# Editing an antibody against flagellar protein FliT

Our target was flagellar protein FliT from Ramlibacter: MTGSKLLRHYGALESASSEMLDAARKGDWDSVCRLEAACVVVIAQLRALAEEQPLPAAEQPERLRILRTILSNDAEIRRITQPLPAMIEMPVSGMTLH

Our starting antibody Fv, numbered sequentially along each chain, was: VH: EVQLVESGGGLVQPGGSLRLSCAASGFTFDLQATHWVRQAPGKGLEWVASIYALVDITYYADSVKGRFTISADTSKNTAYLQMNSLRAEDTAVYYCARELDGGFLLVLAYWGQGTLVTVSS VL: DIQMTQSPSSLSASVGDRVTITCRASQSILFRLAWYQQKPGKAPKLLIYSTSRLQSGVPSRFSGSRSGTDFTLTISSLQPEDFATYYCQQYLSRLLTFGQGTKVEIK

Predicted structure:
């Protein structure tokens, strides 16, 4: 598909999001940090492109799927790094989520 | 360039309601959440609420949960903060802000100039 | 909630001084800390994210570092435009919290 440059940038973000989740599961937070920084560049490029033209209507469903995937991956990364809810208390002293 | 303009601030009595707006230009609602952050006169920054507009996912600070509602109208590129049961401690400048990237870095790269809400008898 | 404690609450310094500001998290927040600068009557401005990464357009005299739950913002040679209030912010949780602020004043 010769889809919009916008959609290809969303695809790059989705790929980075998946790589971040894989890295987080391995405790590789240096890679998560580097991938987040790379996404800043992609977002800046995406923002510049979006000022020139809107995303084609036919591509809106794929953008929405990508958004939901990125947020789902982020929720899982945060679950890996956060303590259990207060109702299920665990004494966690000095624990590192690598 | 992203520009954010808040409006709707003013003077309101305790127990009253007020609706703030955050109009965005230069980039429409996307991966990045819109956030509301407030600053009481002479005090520090306090995060209030966030929305990912396209997927309608919201988060609230405990201090406002149940009283404030964040929403968005993507056709108008505008986010809203409905504030009910207002208290004196809600008096602040309310900023809207957008995060640097989509869903990972919850860091606030873009800020409006703020709108003042005063809750006083 | 994750508490962020800044120190000092204020400091006086001269142009050219090296300034350090510390922010302590009440629990591990990994690398997920940002620094903001705010001048009177203005909105905050993002300086640093991910502990040590400079936002676009921020001078290289600003740097950030971490030791455990202690984070440091350093201004290597203070300039006249750097007199402001500085805030740290954690984003390990989506329930964002800020430090109380550190005011940097002219000595």
């Amino acid at each position: 598909m010769t889809g919009s440059k916008l959609l290809r940038h969303y695809g790059a973000l989705e790929s980075a999001s998946s790589e971040m989740l894989d890295a987080a599961r391995k405790g590789d937070w240096d890679s998560v940090c580097r991938l987040e920084a790379a996404c800043v560049v992609v977002i800046a490029q995406l923002r510049a492109l979006a000022e020139e033209q809107p995303l084609p209507a036919a591509e809106q469903p794929e953008r929405l799927r990508i958004l939901r995937t990125i947020l789902s991956n982020d929720a899982e990364i945060r679950r890996i790094t956060q303590p259990l809810p207060a109702m299920i208390e665990m004494p966690v002293s000095g624990m590192t989520l690598h | 360039e992203v520009q954010l303009v808040e409006s709707g601030g003013g003077l309101v009595q305790p127990g009253g309601s007020l609706r703030l707006s955050c109009a965005a230009s230069g980039f429409t609602f996307d991966l990045q959440a819109t956030h509301w952050v407030r600053q009481a006169p002479g005090k520090g920054l306090e995060w209030v609420a966030s929305i990912y507009a396209l997927v309608d996912i919201t988060y609230y600070a405990d201090s406002v949960k149940g009283r404030f509602t964040i929403s968005a109208d993507t056709s108008k590129n505008t986010a809203y903060l409905q504030m009910n049961s207002l208290r004196a401690e809600d008096t602040a400048v309310y900023y809207c802000a957008r995060e640097l990237d989509g869903g990972f870095l919850l860091v606030l790269a873009y800020w409006g100039q703020g709108t003042l809400v005063t809750v006083s008898s | 909630d994750i508490q962020m404690t800044q120190s000092p609450s204020s400091l006086s310094a001269s142009v050219g001084d090296r300034v350090t500001i510390t922010c302590r998290a009440s629990q591990s927040i990994l690398f997920r800390l940002a620094w903001y600068q705010q001048k009177p009557g203005k909105a905050p401005k993002l300086l640093i994210y991910s502990t040590s990464r400079l936002q676009s357009g921020v001078p290289s005299r600003f740097s950030g570092s971490r030791s455990g739950t202690d984070f440091t913002l350093t201004i290597s040679s203070l300039q006249p435009e750097d007199f402001a209030t500085y805030y740290c912010q954690q984003y390990l949780s989506r329930l964002l919290t800020f430090g109380q602020g550190t005011k940097v004043e002219i000595k």

Every structure and binding outcome here was predicted rather than measured, and could be mistaken.

## The heavy CDR3 loop

Our first trial was heavy Leu105Pro, and computationally it bound far less favorably than its parent, the starting design. The leucine had rested against target Glu36, whereas proline found no stable partner, and light Phe31 lost Glu36 too. Proline restricts the backbone, so it may have distorted the loop. We kept the parent.

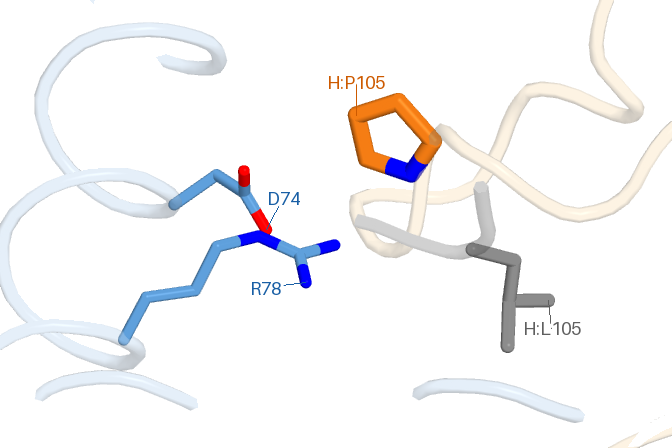
Heavy Leu105Pro near target Asp74 and Arg78, with the old binder overlaid on the new pose, the old side chain gray, the new one orange and target residues blue. These views use one predicted model apiece and draw its polar contacts as dashes; the discussion ignores those that don't recur across predictions.

Next door, heavy Leu106Phe made a roughly equivalent predicted binder, and the parent stayed. Leucine had lain against target Arg78, which the ring only grazed. Light Arg32 gained a salt bridge to target Asp74, perhaps offsetting the looser packing.

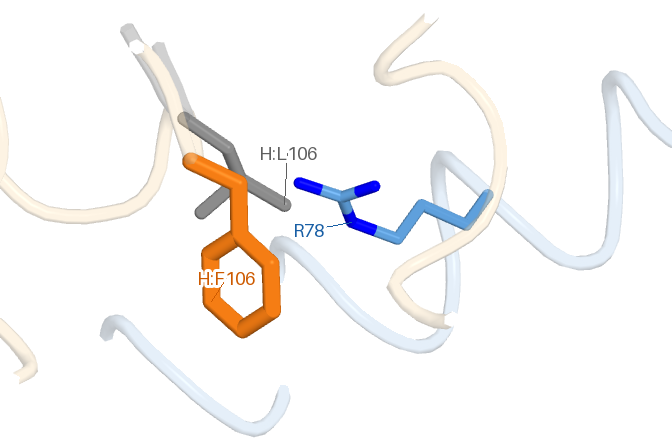
Heavy Leu106Phe beside target Arg78.

## Light CDR2 and CDR1

Given light Arg53His, the model expected diminished binding, so arginine stayed. It had touched target Ala37, while histidine made no lasting contact. The shorter side chain probably could not span the gap.

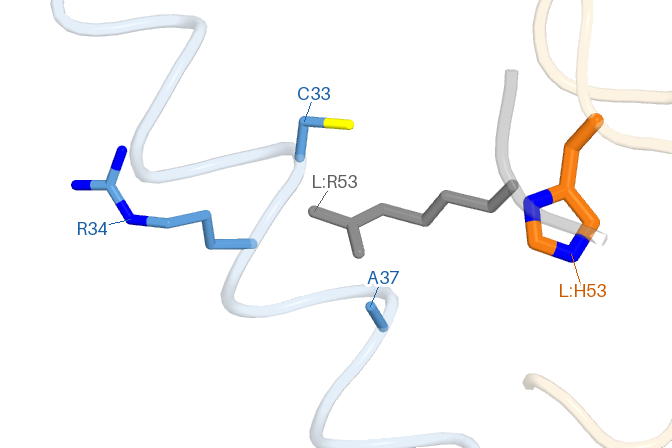
Light Arg53His with target Cys33, Arg34 and Ala37.

Computationally, light Arg32Trp bound more favorably, and it became the parent. Arginine had formed a salt bridge with target Glu36, but sat near the like charge of target Arg78. Tryptophan hydrogen-bonded to Glu36 and packed against it and target Trp29, Ile77, Arg78 and Thr81. The indole plausibly relieved repulsion and buried more surface while still offering a hydrogen-bond donor.

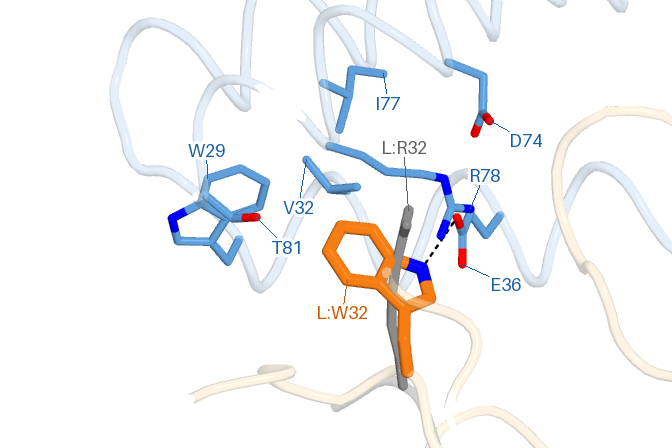
Light Arg32Trp among target Trp29, Glu36, Ile77, Arg78 and Thr81.

## Heavy CDR2 and the CDR3 loops

Relative to that parent, heavy Leu54Asp made a comparable predicted binder, and we left it behind. This CDR2 position traded packing against target Leu67 for a salt bridge to target Arg63, apparently an even exchange.

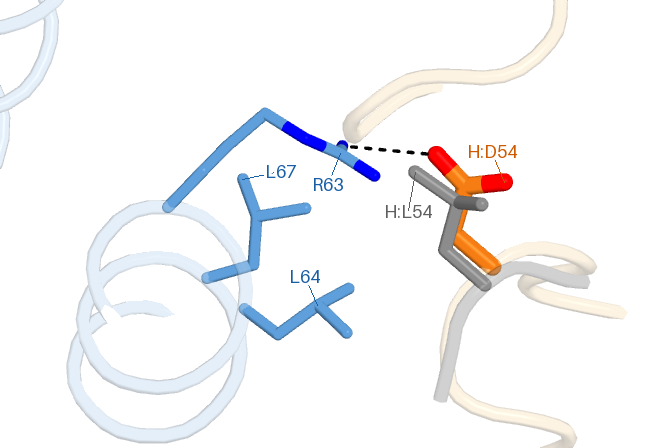
Heavy Leu54Asp with target Arg63, Leu64 and Leu67.

With heavy Gly103Arg in CDR3, the model expected weaker binding, and the parent stood. Glycine had only brushed target Leu71 and Asp74. Arginine reached target Ile70, but the pose shifted, and heavy Phe104 moved from target Ser17, Cys39 and Ile70 to Asp74, Ile77 and Arg78. A long, charged side chain probably suited this largely nonpolar area poorly.

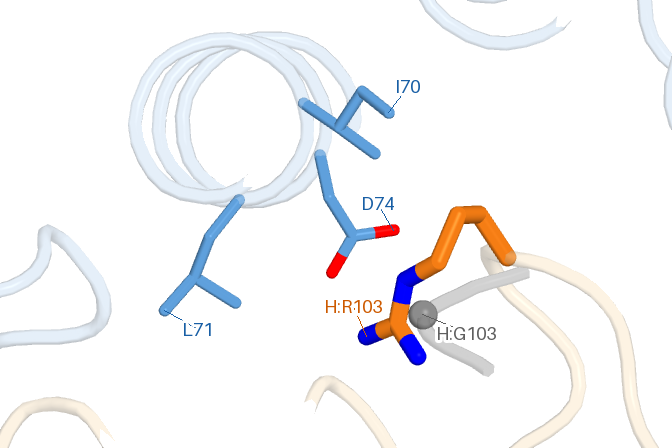
Heavy Gly103Arg with target Ile70, Leu71 and Asp74.

In the computation, light Tyr91Phe bound comparably to the parent, and it was not retained. Both residues hydrogen-bonded to target Arg78 through their backbone, which suggested that the hydroxyl mattered little.

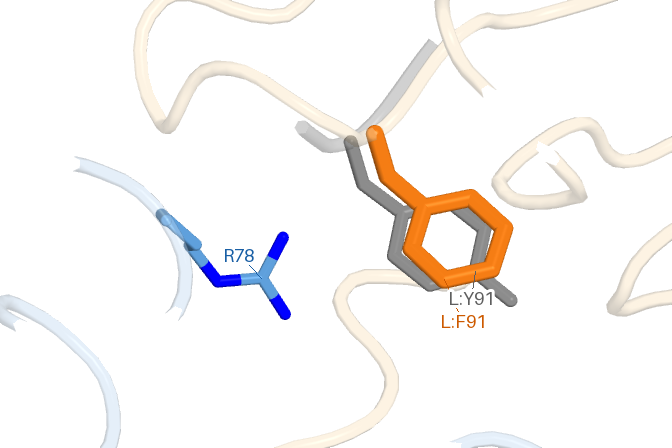
Light Tyr91Phe beside target Arg78.

Heavy Gly103Leu made a better predicted binder and became the parent. Where glycine had offered almost nothing, leucine nestled among target Leu13, Ser17, Cys39, Ile43 and Ile70. Heavy Asp101 also gained a salt bridge to target Arg47. Recall that arginine had added bulk here too, so the likely benefit was filling the space between helices with something nonpolar.

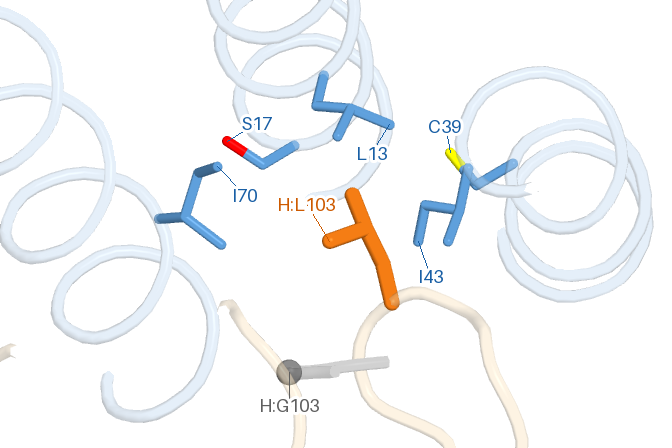
Heavy Gly103Leu among target Leu13, Ser17, Cys39, Ile43 and Ile70, with the old binder overlaid on the new pose.

## The light chain around target Trp29 and Arg78

Given light Leu30Gln, the model expected improved binding, and we carried the edit forward. Leucine had contacted target Trp29 and Thr81, and glutamine kept only Trp29. Farther away, heavy Phe29 gained a backbone hydrogen bond and heavy Asp30 a salt bridge, both to target Arg63. The local contacts did not explain the gain.

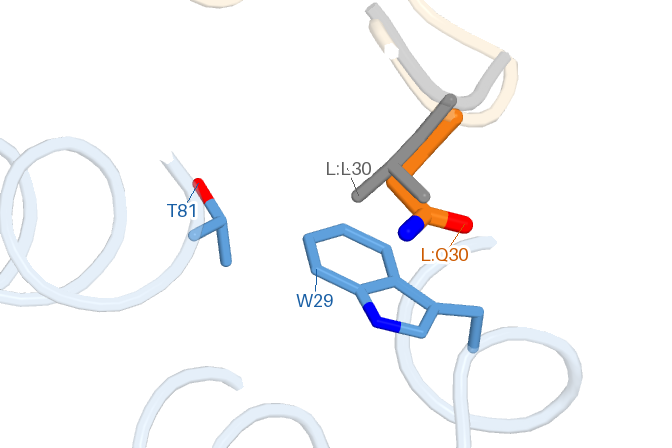
Light Leu30Gln with target Trp29 and Thr81.

Computationally, light Arg94Tyr bound less favorably than this parent, so we dropped it. Arginine had paired with target Asp74, despite lying near target Arg78. Tyrosine leaned on target Leu71 and Arg78 and hydrogen-bonded to target Asp74 and the Ala75 backbone. The salt bridge may have been worth more than those replacements, although heavy CDR1 contacts also slipped.

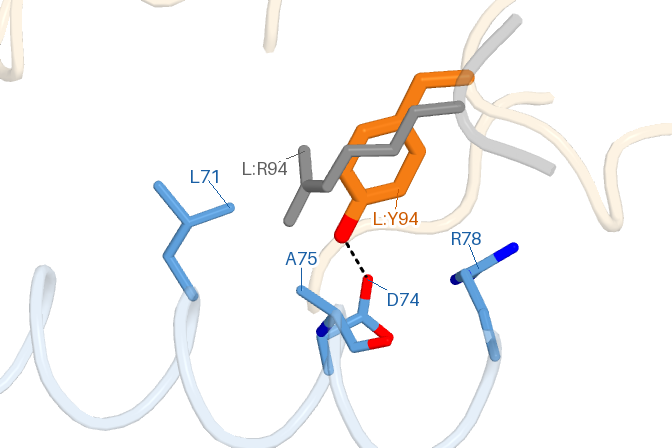
Light Arg94Tyr with target Leu71, Asp74, Ala75 and Arg78.

Light Trp32Tyr made a poorer predicted binder, and tryptophan remained. Tyrosine still met target Trp29, but lost the packing against target Ile77 and Arg78 and the hydrogen bond to Glu36. An aromatic ring alone seemed insufficient, probably because it took the larger indole to bridge these helices.

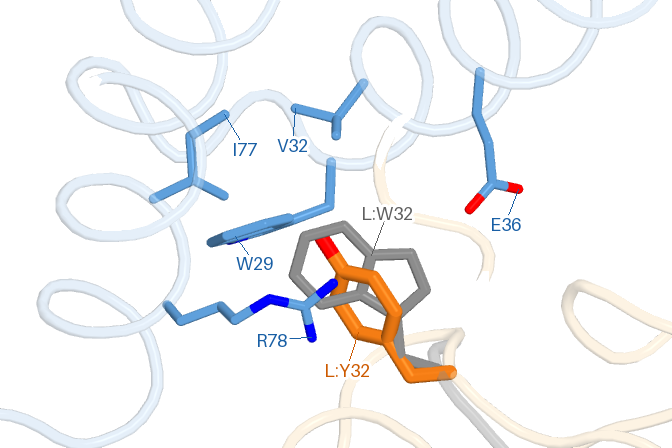
Light Trp32Tyr with target Trp29, Glu36, Ile77 and Arg78.

## Heavy CDR3 and CDR1

For heavy Leu106Thr, the model expected diminished binding, and we kept leucine. Packing against target Arg78 gave way to a hydrogen bond with it. Since phenylalanine had been tolerated with little contact, this position seemed to prefer nonpolar bulk, possibly to support the loop itself.

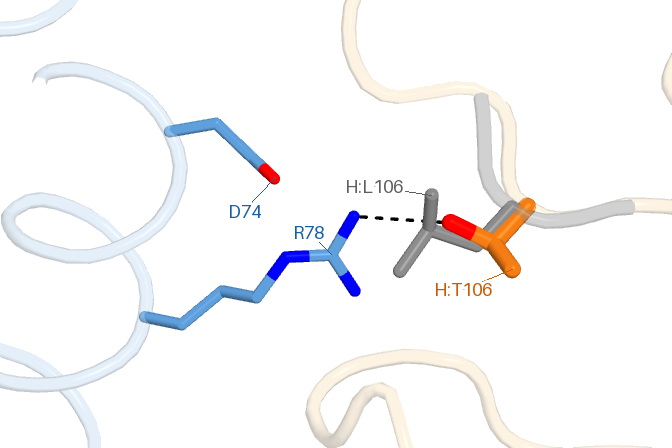
Heavy Leu106Thr with target Asp74 and Arg78.

As modelled, heavy Asp101Trp bound less favorably than the parent and was set aside. Aspartate had touched target Ile43 and formed a salt bridge with Arg47. Tryptophan covered target Val40, Ile43, Ala44 and Arg47, but offered no charge, and heavy Asp30 lost its own bridge to Arg47. Wider coverage apparently could not replace the charge pairing.

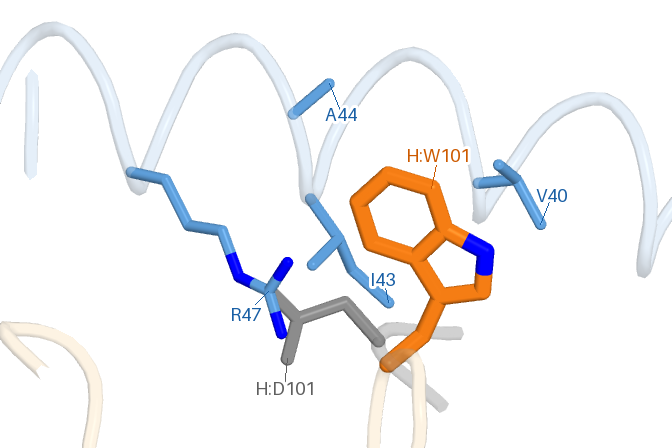
Heavy Asp101Trp with target Val40, Ile43, Ala44 and Arg47.

Over in CDR1, heavy Gln32Trp made an about equal predicted binder, leaving the parent in place. A hydrogen bond to target Arg47 gave way to packing against target Ile43. Heavy Asp30 again lost its bridge to Arg47, so that loss alone was unlikely to explain the previous trial.

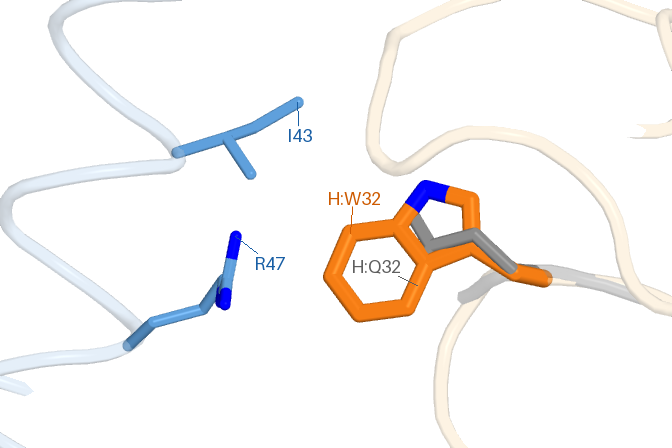
Heavy Gln32Trp with target Ile43 and Arg47.

Given heavy Phe104Trp, the model expected greatly diminished binding, and phenylalanine stayed. Its ring had fitted among target Ser17, Met20, Asn73, Asp74 and Ile77. Of these, tryptophan kept only Asp74, while adding packing and a hydrogen bond at target Ile70. The backbone bond to target Arg78 survived, so the likely trouble was a ring too large for its niche.

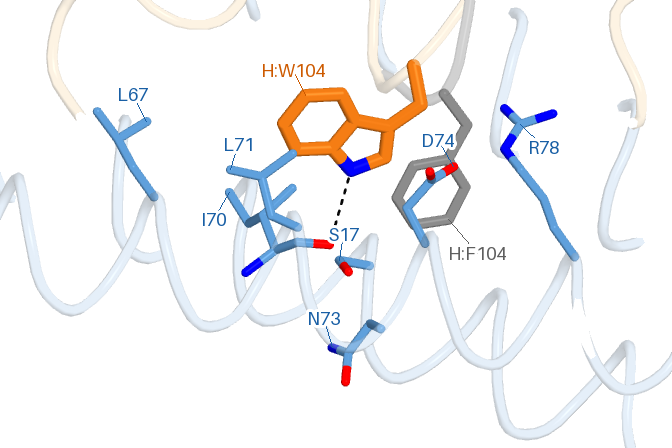
Heavy Phe104Trp with target Ser17, Ile70, Asn73, Asp74 and Arg78.

Computationally, heavy Leu106Ile bound much like the parent, which we retained. Both isomers lay against target Arg78, consistent with a position that needed a sizeable nonpolar residue but was relaxed about its shape.

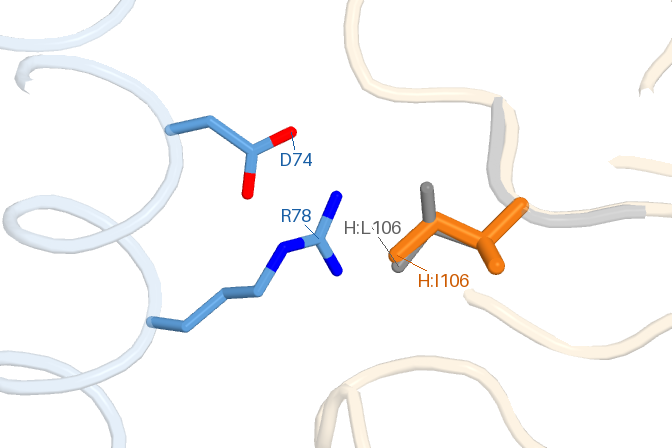
Heavy Leu106Ile with target Asp74 and Arg78.

## Heavy CDR2 near target Arg68

Heavy Val55Arg made a poorer predicted binder and was not kept. Valine had rested on target Arg68, whereas arginine settled against target Leu71, and heavy Asp30 lost its hold on target Tyr10. Extra size may have been the problem, perhaps compounded by a positive charge near Arg68.

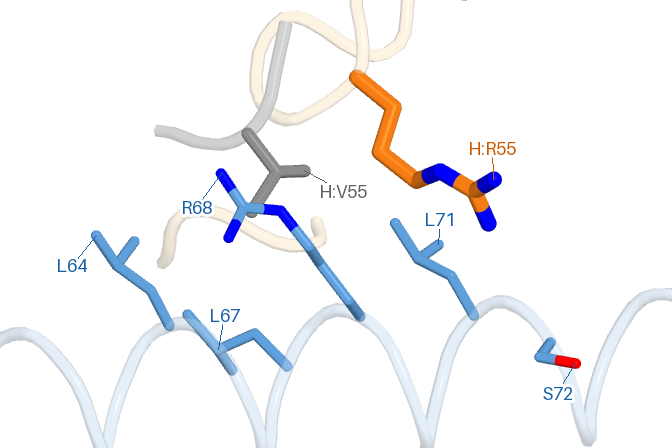
Heavy Val55Arg with target Leu67, Arg68 and Leu71.

With heavy Val55Ile, the model expected weaker binding, so valine stayed. Isoleucine preserved the contact with target Arg68, while heavy CDR1 contacts rearranged. Both replacements were larger than valine, hinting at limited room, but the local contacts gave no clear explanation.

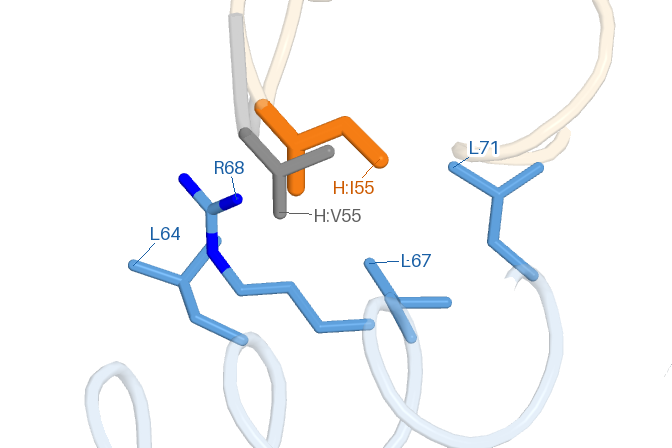
Heavy Val55Ile with target Leu64, Leu67, Arg68 and Leu71.

## The whole interface

Our best design carried light Arg32Trp + heavy Gly103Leu + light Leu30Gln. It was predicted to bind far better than the start, and its interface was modelled with confidence.

Its sequence was: VH: EVQLVESGGGLVQPGGSLRLSCAASGFTFDLQATHWVRQAPGKGLEWVASIYALVDITYYADSVKGRFTISADTSKNTAYLQMNSLRAEDTAVYYCARELDGLFLLVLAYWGQGTLVTVSS VL: DIQMTQSPSSLSASVGDRVTITCRASQSIQFWLAWYQQKPGKAPKLLIYSTSRLQSGVPSRFSGSRSGTDFTLTISSLQPEDFATYYCQQYLSRLLTFGQGTKVEIK

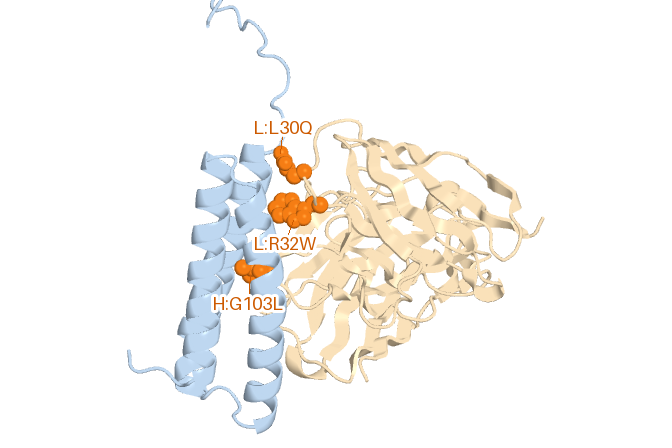
The final complex, with the target pale blue, the binder pale orange and the side chains that differ from the start as orange spheres.

So what did FliT want from a binder? At the center, the predictions favored nonpolar side chains of a fitting size: heavy Leu103 against target Ala16, Met20, Cys39 and Ile70, and heavy Phe104 between target Met20 and Ile77. Beside them, they favored keeping heavy Leu105, with leucine, isoleucine or phenylalanine at heavy 106. On the light chain, they preferred Trp32, which spanned target Trp29 and Arg78 while bonding to Glu36, and, for unclear reasons, Gln30.

Around that center, the predictions favored complementary charges: heavy Asp101 for target Arg47, light Arg94 for target Asp74, and light Arg53 for target Glu36. Heavy 32, heavy 54 and light 91 each tolerated the one alternative tried. The predictions argued against trading those charged residues for rings, and against arginine at heavy 103, tryptophan at heavy 104, proline at heavy 105, threonine at heavy 106, tyrosine at light 32 and the larger residues tried at heavy 55.